Fitting a Nanobody to an Archaeal Cytoskeletal Protein

A surface that mixes greasy side chains with charged ones poses a chemical problem: a binder must cover the hydrocarbon without stranding polar groups away from water. The site studied here, on a polymer-forming cytoskeletal protein from Archaeoglobales, was such a surface, with aliphatic and aromatic residues lying among arginines in its loops. All structures and changes in binding described here came from computation, not measurement.

Target sequence: MFMVDRERSVAIVRNGGVVTRHLRFDGKILAGLRVIFWGNIEAKDVYLGKGCVVMGRITCDRAVIGACTRFNEIFADEVLIQGRCLGRYVKARNVHIAEGCVIGEVEADEKIVIDGNSKLGKLNAKKILASSEGGGGET

Starting nanobody: QVQLQESGGGLVQPGGSLRLSCAASGSIFRPYMMGWYRQAPGKQREPVAISPDEDRTAYAEPVKGRFTISRDNAQNKVYLQMNSLKPEDTAVYYCWLWSVSLTPISWGQGTQVTVSS

Backbone model:
């Protein structure tokens, strides 16, 4: 279920885990595949595997959101959102969004980078960089 | 806008069963999640069961093995079958729906479940 390596400041949630309480950890949280978080996550770094669900708020310095993850709100400094994620709100300094995502609102103090096609409701940043797929003839 | 209508609450003796229903209507966007929270008097709202998609369910530890969540996607309904009820299950049970696309979590008005000792 939940394993802690105090020397490396890492907490691990195994594949298919269900966390029904708020998590606060002064370090890195590594979640495996298809983990469900019912509450908030507060940490320095949050790494989620594929297919996770986060119903609460993620607050951290760096978030890496695995593909096909459903999230509510993310507040961070740096956010990387892998493909086909669904979420309501992201606020960070820099945000990177891969293809196939559906996100209600994204606010970045500096930059939003968008790779591929996503459905993004509202975007706010100093710089927004968007590209299509690299295939050269599709879309 | 999503509207949620709960039903099925009531008074039951310990060891009894109840089946809660929640019907969702309005502007519902797929994919969506549905589930149940409960709140006992003077306590914080706590999770009970979640159906994050058609294939998965998850339960809070106090209800695991006794409660079963199910959903009818054609009618946008979610159910909570509650067996082996205990006095500590007494609470207002809230249905919720979350379309992760663009909207906040929607909540029902709640249905009272009372398990008398």
């Amino acid at each position: 279920m939940f394993m802690v390596d105090r020397e490396r400041s890492v907490a691990i949630v195994r594949n298919g885990g269900v966390v029904t309480r708020h998590l606060r950890f002064d370090g890195k949280i590594l979640a495996g595949l298809r983990v469900i978080f019912w509450g908030n996550i507060e940490a320095k770094d949050v790494y989620l595997g594929k297919g996770c669900v986060v119903m609460g708020r993620i607050t951290c310095d760096r978030a890496v959101i695995g593909a096909c993850t459903r999230f509510n709100e993310i507040f961070a400094d740096e956010v990387l959102i892998q493909g086909r994620c669904l979420g309501r709100y992201v606020k960070a300094r820099n945000v990177h969004i891969a293809e196939g995502c559906v996100i209600g609102e994204v606010e970045a103090d500096e930059k939003i980078v968008i790779d591929g096609n996503s459905k993004l409701g509202k975007l706010n940043a100093k710089k927004i960089l968007a590209s299509s797929e690299g295939g050269g003839g599709e879309t | 806008q999503v509207q949620l209508q709960e039903s099925g609450g009531g008074l039951v003796q310990p060891g009894g069963s109840l089946r809660l229903s929640c019907a969702a209507s309005g502007s519902i966007f797929r994919p969506y999640m549905m589930g149940w929270y409960r709140q006992a008097p003077g306590k914080q709202r706590e999770p009970v069961a979640i159906s994050p998609d058609e294939d998965r369910t998850a339960y809070a530890e106090p209800v695991k093995g006794r409660f079963t969540i199910s959903r009818d996607n054609a009618q946008n309904k979610v159910y909570l079958q509650m067996n082996s009820l205990k006095p500590e299950d007494t609470a207002v049970y809230y249905c919720w729906l979350w379309s992760v696309s663009l909207t906040p979590i929607s909540w029902g008005q709640g249905t009272q479940v009372t398990v008398s000792s």

Residues are numbered sequentially along each chain, not by an antibody scheme, and every mutation was in the nanobody. In the starting model, its CDR1 residues Pro31 and Met33 rested on the target's Leu86, Val53 and Arg70. Framework Pro47 and CDR2 Ile50 covered the target's Trp38, while Trp96 and Trp98 of CDR3 met the target's Met55.

The first candidate combined Pro52 to Tyr in CDR2 with Trp98 to Leu and Val100 to Leu in CDR3, and was predicted to lose on binding against the starting design. Trp98 had lain across the target's Met55, Phe71 and Asn72, a span leucine may have been too small to cover. The model could not place this candidate reliably, however, so the cause remained uncertain.

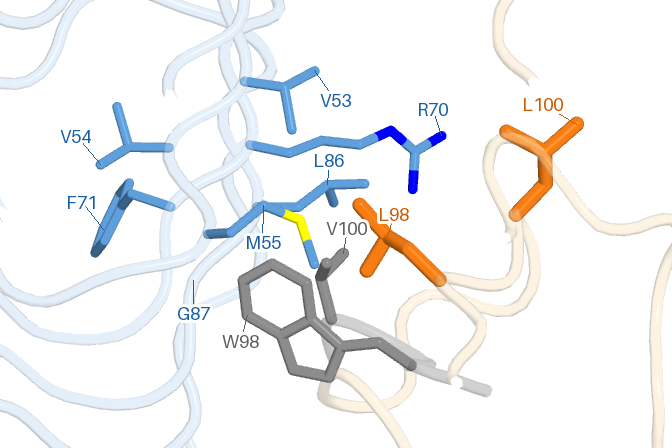
Trp98 to Leu and Val100 to Leu near the target's Met55, Phe71 and Leu86, with old side chains gray, new ones orange and target residues blue. Only one of the repeated predictions is pictured each time, with dashes for its possible hydrogen bonds; some don't hold up in repeat predictions, and the text doesn't count them.

Following Arg56 to Phe in CDR2, with Ser101 to Asp and Pro104 to Gly in CDR3, the computed complex was less stable. Arg56 had hydrogen-bonded to the backbone of the target's Gly51, which a phenyl ring cannot do. The other two residues had contributed little contact, but without a trustworthy pose none of the three could be singled out.

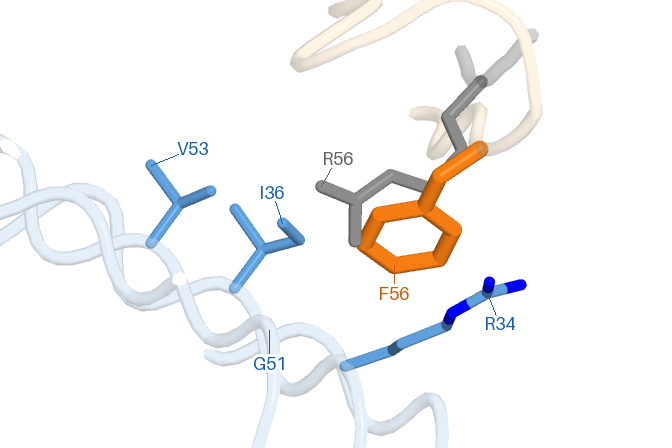
Arg56 to Phe beside the target's Arg34, Ile36 and Gly51.

Arg56 to Tyr on its own was predicted to be unfavorable. Tyrosine's hydroxyl could in principle have replaced the bond to the target's Gly51, yet no dependable arrangement emerged. In these surroundings, a hydrogen-bonding ring was apparently not enough.

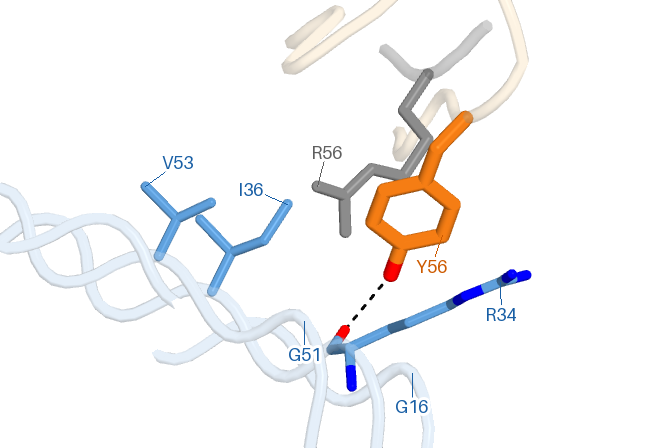
Arg56 to Tyr near the target's Arg34, Gly51 and Val53.

For Ile50 to Val, Arg56 to Tyr and Tyr59 to Gln, all in CDR2, the prediction was that binding deteriorated. Ile50 had pressed against the target's Trp38 and Met55, and Tyr59 had grazed Trp38. The pose was again uncertain, and the two smaller side chains did not rescue the tyrosine at position 56.

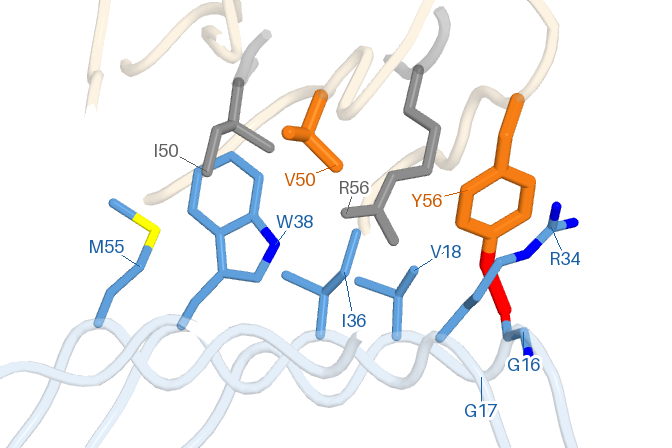
Arg56 to Tyr and Ile50 to Val with the target's Arg34, Trp38 and Met55.

A candidate carrying Tyr32 to Asp in CDR1, Ile50 to Lys in CDR2 and Thr103 to Gly in CDR3 was expected to come out behind the starting design. Only Ile50 had made substantial contact, and a charge against the target's nonpolar Trp38 and Met55 was a plausible liability. No convincing complex was available to confirm this.

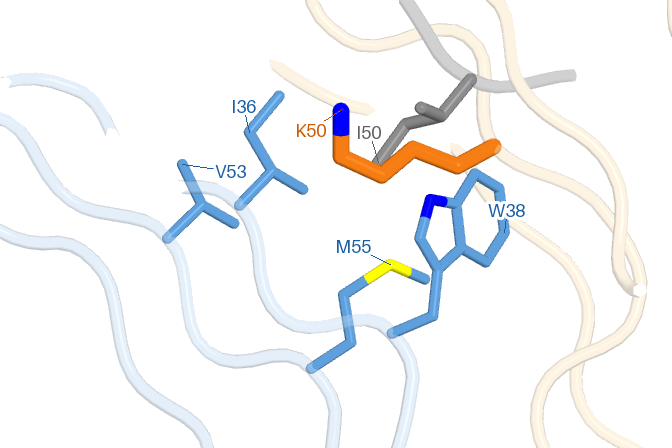
Ile50 to Lys near the target's Trp38 and Met55.

Against the starting design, Pro31 to Val in CDR1 with Pro52 to Glu and Arg56 to Glu in CDR2 was predicted to lose heavily. Glutamates might seem to suit an arginine-bearing target, but Pro52 had bordered the target's greasy Ile36 and Val53, and glutamate cannot donate a hydrogen bond to a backbone carbonyl as arginine can. With the placement unresolved, these remained conjectures.

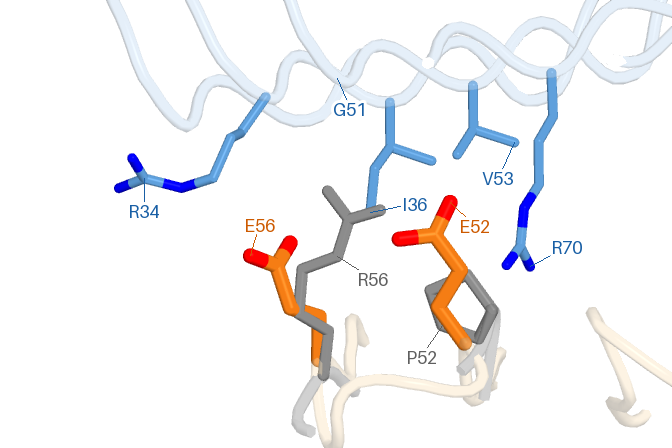
Arg56 to Glu and Pro52 to Glu, overlaid on the earlier design's pose, near the target's Ile36, Gly51 and Arg70.

Following Pro104 to Gly alone, the modelled complex was about equally stable. This CDR3 proline had only brushed the target's Arg88. Glycine made no lasting contact, and the nanobody's Trp98 slipped off the target's Asn72, at little apparent cost. The starting design was kept.

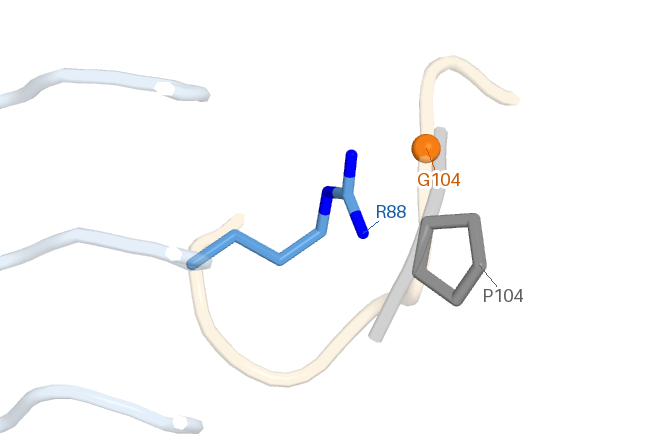
Pro104 to Gly beside the target's Arg88.

Pro52 to Val and Arg56 to Tyr in CDR2, joined by Thr103 to Lys in CDR3, were predicted to be strongly favorable. Where proline had hardly touched, Val52 packed against the target's Val53 and Arg70 and formed a backbone hydrogen bond to Arg70. Tyr56 bonded to the backbone of the target's Arg34 and Gly51 and lay against Arg34, Ile36 and Val53. Lys103, like the threonine, only skimmed the target's Arg88, but the nanobody's Trp98 and Leu102 gained hydrogen bonds to the target's Asn72 and Arg88, respectively.

Since the same tyrosine had fared worse alone, its value evidently depended on its companions. Replacing proline frees a backbone NH and relaxes the chain, which may have let CDR2 seat the ring, although valine's share was not isolated. All three mutations were carried forward as the best design so far.

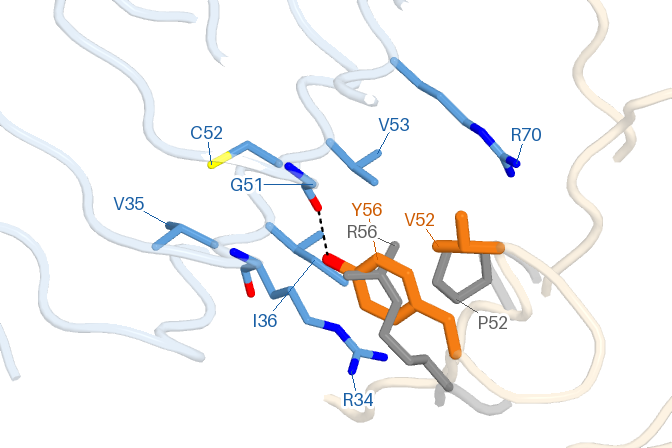
Arg56 to Tyr and Pro52 to Val against the target's Arg34, Gly51, Val53 and Arg70.

With Val100 to Ile in CDR3, predicted binding deteriorated. Valine had rested on the target's Leu86 and Val102; isoleucine kept both and also reached Gly87 and Arg88. The broader contact did not explain the loss, though the extra carbon may have crowded a snug site.

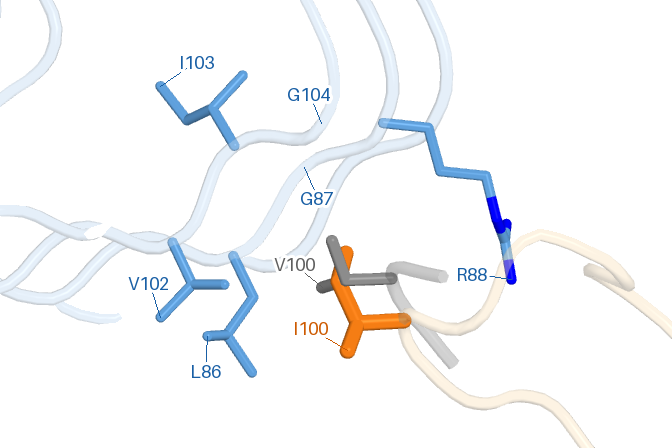
Val100 to Ile among the target's Leu86, Gly87, Arg88 and Val102.

Trp96 to Pro, at the base of CDR3, was expected to finish far behind the best design so far. The indole had covered the target's Trp38 and Met55, whereas proline held neither. The nanobody's Trp98 also lost its hold on the target's Arg70 and Asn72, suggesting that Trp96 supported the loop as well as supplying hydrophobic surface.

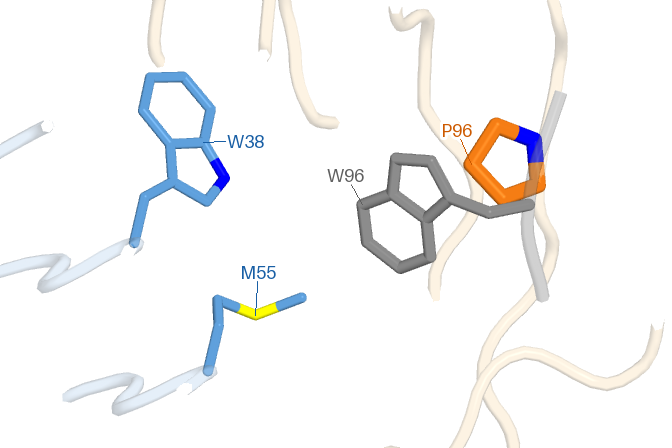
Trp96 to Pro opposite the target's Trp38 and Met55.

Against the best design so far, Val52 to Ala in CDR2 with Trp98 to Tyr and Leu102 to Gln in CDR3 was predicted to lose by a wide margin. The original residues had engaged the target's Val53, Arg70, Asn72, Leu86 and Arg88, and the replacements gave no credible pose. Shrinking two well-packed side chains at once probably removed too much support.

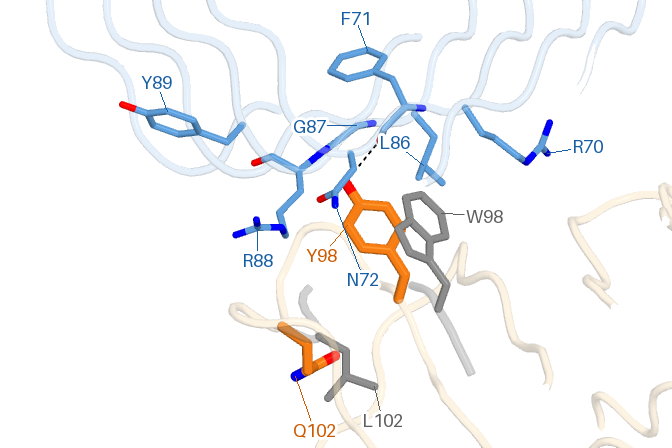
Trp98 to Tyr and Leu102 to Gln near the target's Asn72, Leu86 and Arg88.

Following Tyr56 to Leu in CDR2, with Ser99 to Arg and Leu102 to Trp in CDR3, the computed complex was much less stable. Leucine lacked the hydroxyl that had reached the backbone of the target's Arg34 and Gly51, and Arg99 may have brought like charge near the target's Arg88. The geometry was too doubtful to separate these effects.

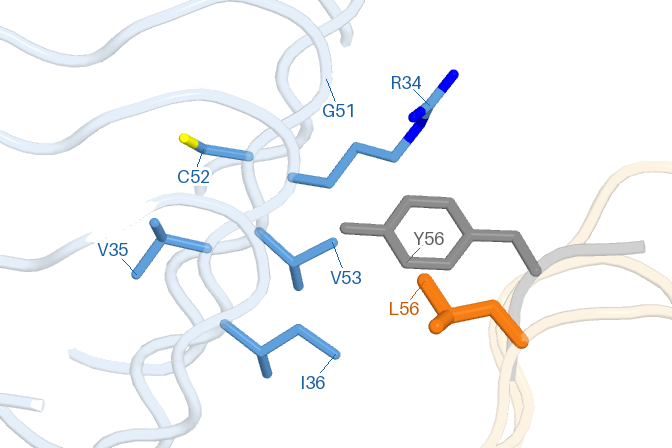
Tyr56 to Leu beside the target's Arg34, Ile36 and Gly51.

Tyr56 to Trp and Ala58 to Gly in CDR2, with Ser99 to Ala in CDR3, were predicted to be unfavorable. Trp56 still packed on the target's Arg34, Ile36 and Val53 but lost tyrosine's hydrogen bonds. Gly58 eased off the target's Ile36, and Ala99 gave up a faint contact with Arg88. The nanobody's Trp98 and Leu102 also lost their hydrogen bonds, so weakened polar anchoring was a reasonable explanation for the group's result.

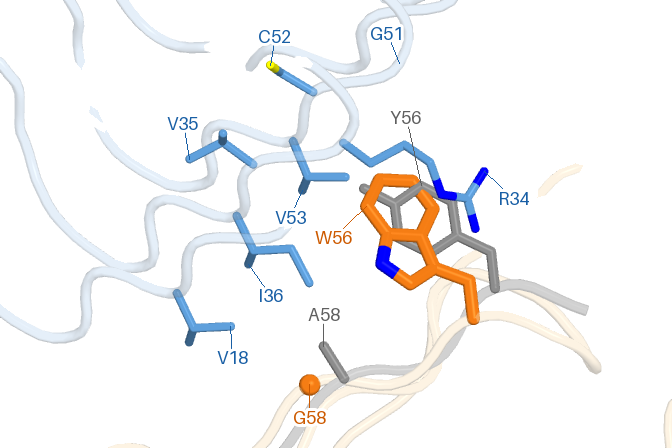
Tyr56 to Trp and Ala58 to Gly near the target's Val18, Arg34 and Ile36.

For Ala58 to Gly alone, predicted binding improved. Alanine had packed on the target's Ile36; glycine only grazed it, and the nanobody's Ile50 took up that contact. Removing a methyl group apparently made way for a better-fitting neighbor. This mutation was kept, and it pointed to the other two as the source of the preceding candidate's loss.

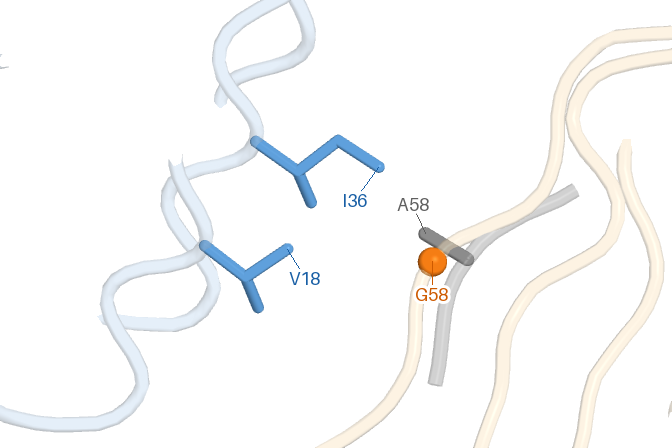
Ala58 to Gly beside the target's Val18 and Ile36.

Asp53 to Thr in CDR2, with Ser101 to Tyr and Pro104 to Gly in CDR3, was expected to come out ahead of the best design so far. Serine had made no stable contact, whereas Tyr101 lay against the target's Val102. Thr53 and Gly104 stayed at the fringe of the target's Arg70 and Arg88, and the nanobody's Pro31 left the target's Leu86. The new aromatic packing was a likely contributor, but was not tested separately. All three mutations were retained.

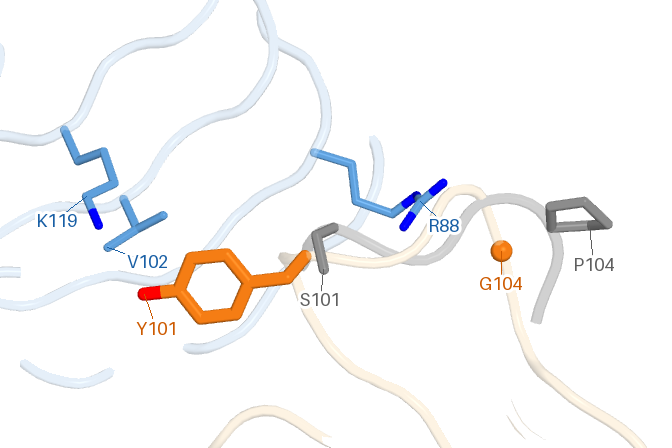
Ser101 to Tyr and Pro104 to Gly with the target's Arg88, Val102 and Lys119.

Against that design, Trp98 to Tyr in CDR3 was predicted to lose badly. Tryptophan had spanned the target's Met55, Arg70, Asn72, Leu86 and Arg88, hydrogen-bonding to Asn72. Tyrosine found the backbone of the target's Phe71 but packed only on Arg88. The full breadth of the indole seemed to matter, consistent with the earlier candidates that shrank this residue.

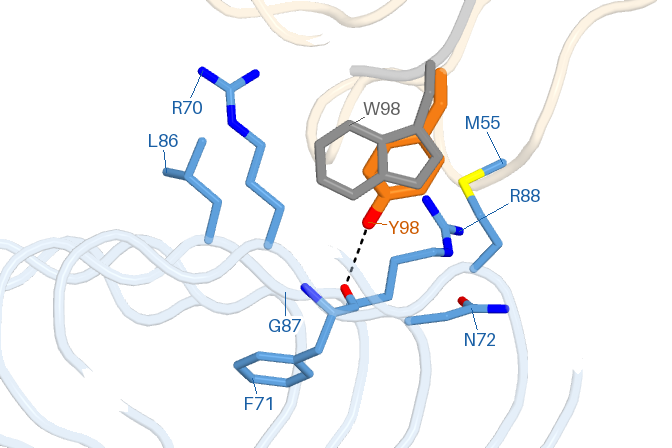
Trp98 to Tyr among the target's Met55, Phe71, Asn72 and Arg88.

The best design overall therefore carried Pro52 to Val, Asp53 to Thr, Arg56 to Tyr, Ala58 to Gly, Ser101 to Tyr, Thr103 to Lys and Pro104 to Gly. Its interface was modelled with confidence, and its predicted binding far exceeded that of the start.

Final nanobody: QVQLQESGGGLVQPGGSLRLSCAASGSIFRPYMMGWYRQAPGKQREPVAISVTEDYTGYAEPVKGRFTISRDNAQNKVYLQMNSLKPEDTAVYYCWLWSVYLKGISWGQGTQVTVSS

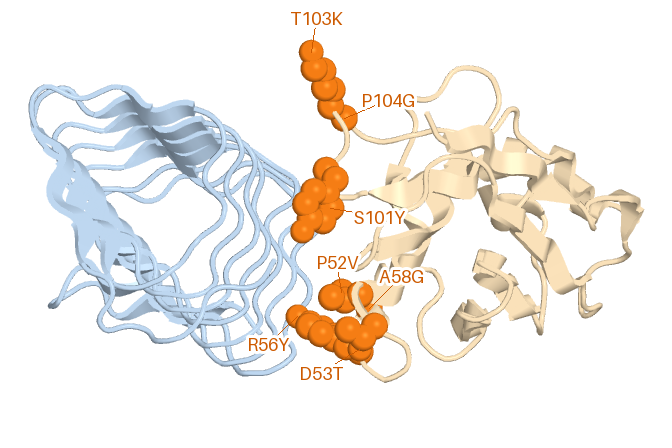
The whole final complex, with the target pale blue, the nanobody pale orange and side chains that differ from the start shown as orange spheres.

For this target, the predictions favored hydrophobic cover secured by hydrogen bonds, many involving backbone. In CDR3, that meant tryptophans at 96 and 98 over the target's Met55, a compact valine at 100 against its Leu86, an aromatic at 101 on its Val102, and backbone bonds from 102 and 103 to its Arg88. In CDR2, it meant nonpolar Ile50 on the target's Ile36 and Trp38, glycine at 58 to leave room, and Val52 together with Tyr56, whose ring and hydroxyl engaged the target from Arg34 to Val53. The predictions argued against shrinking either tryptophan, enlarging Val100 or giving up Tyr56's hydroxyl and, more tentatively, against placing charges on the greasy patch beside positions 50 and 52.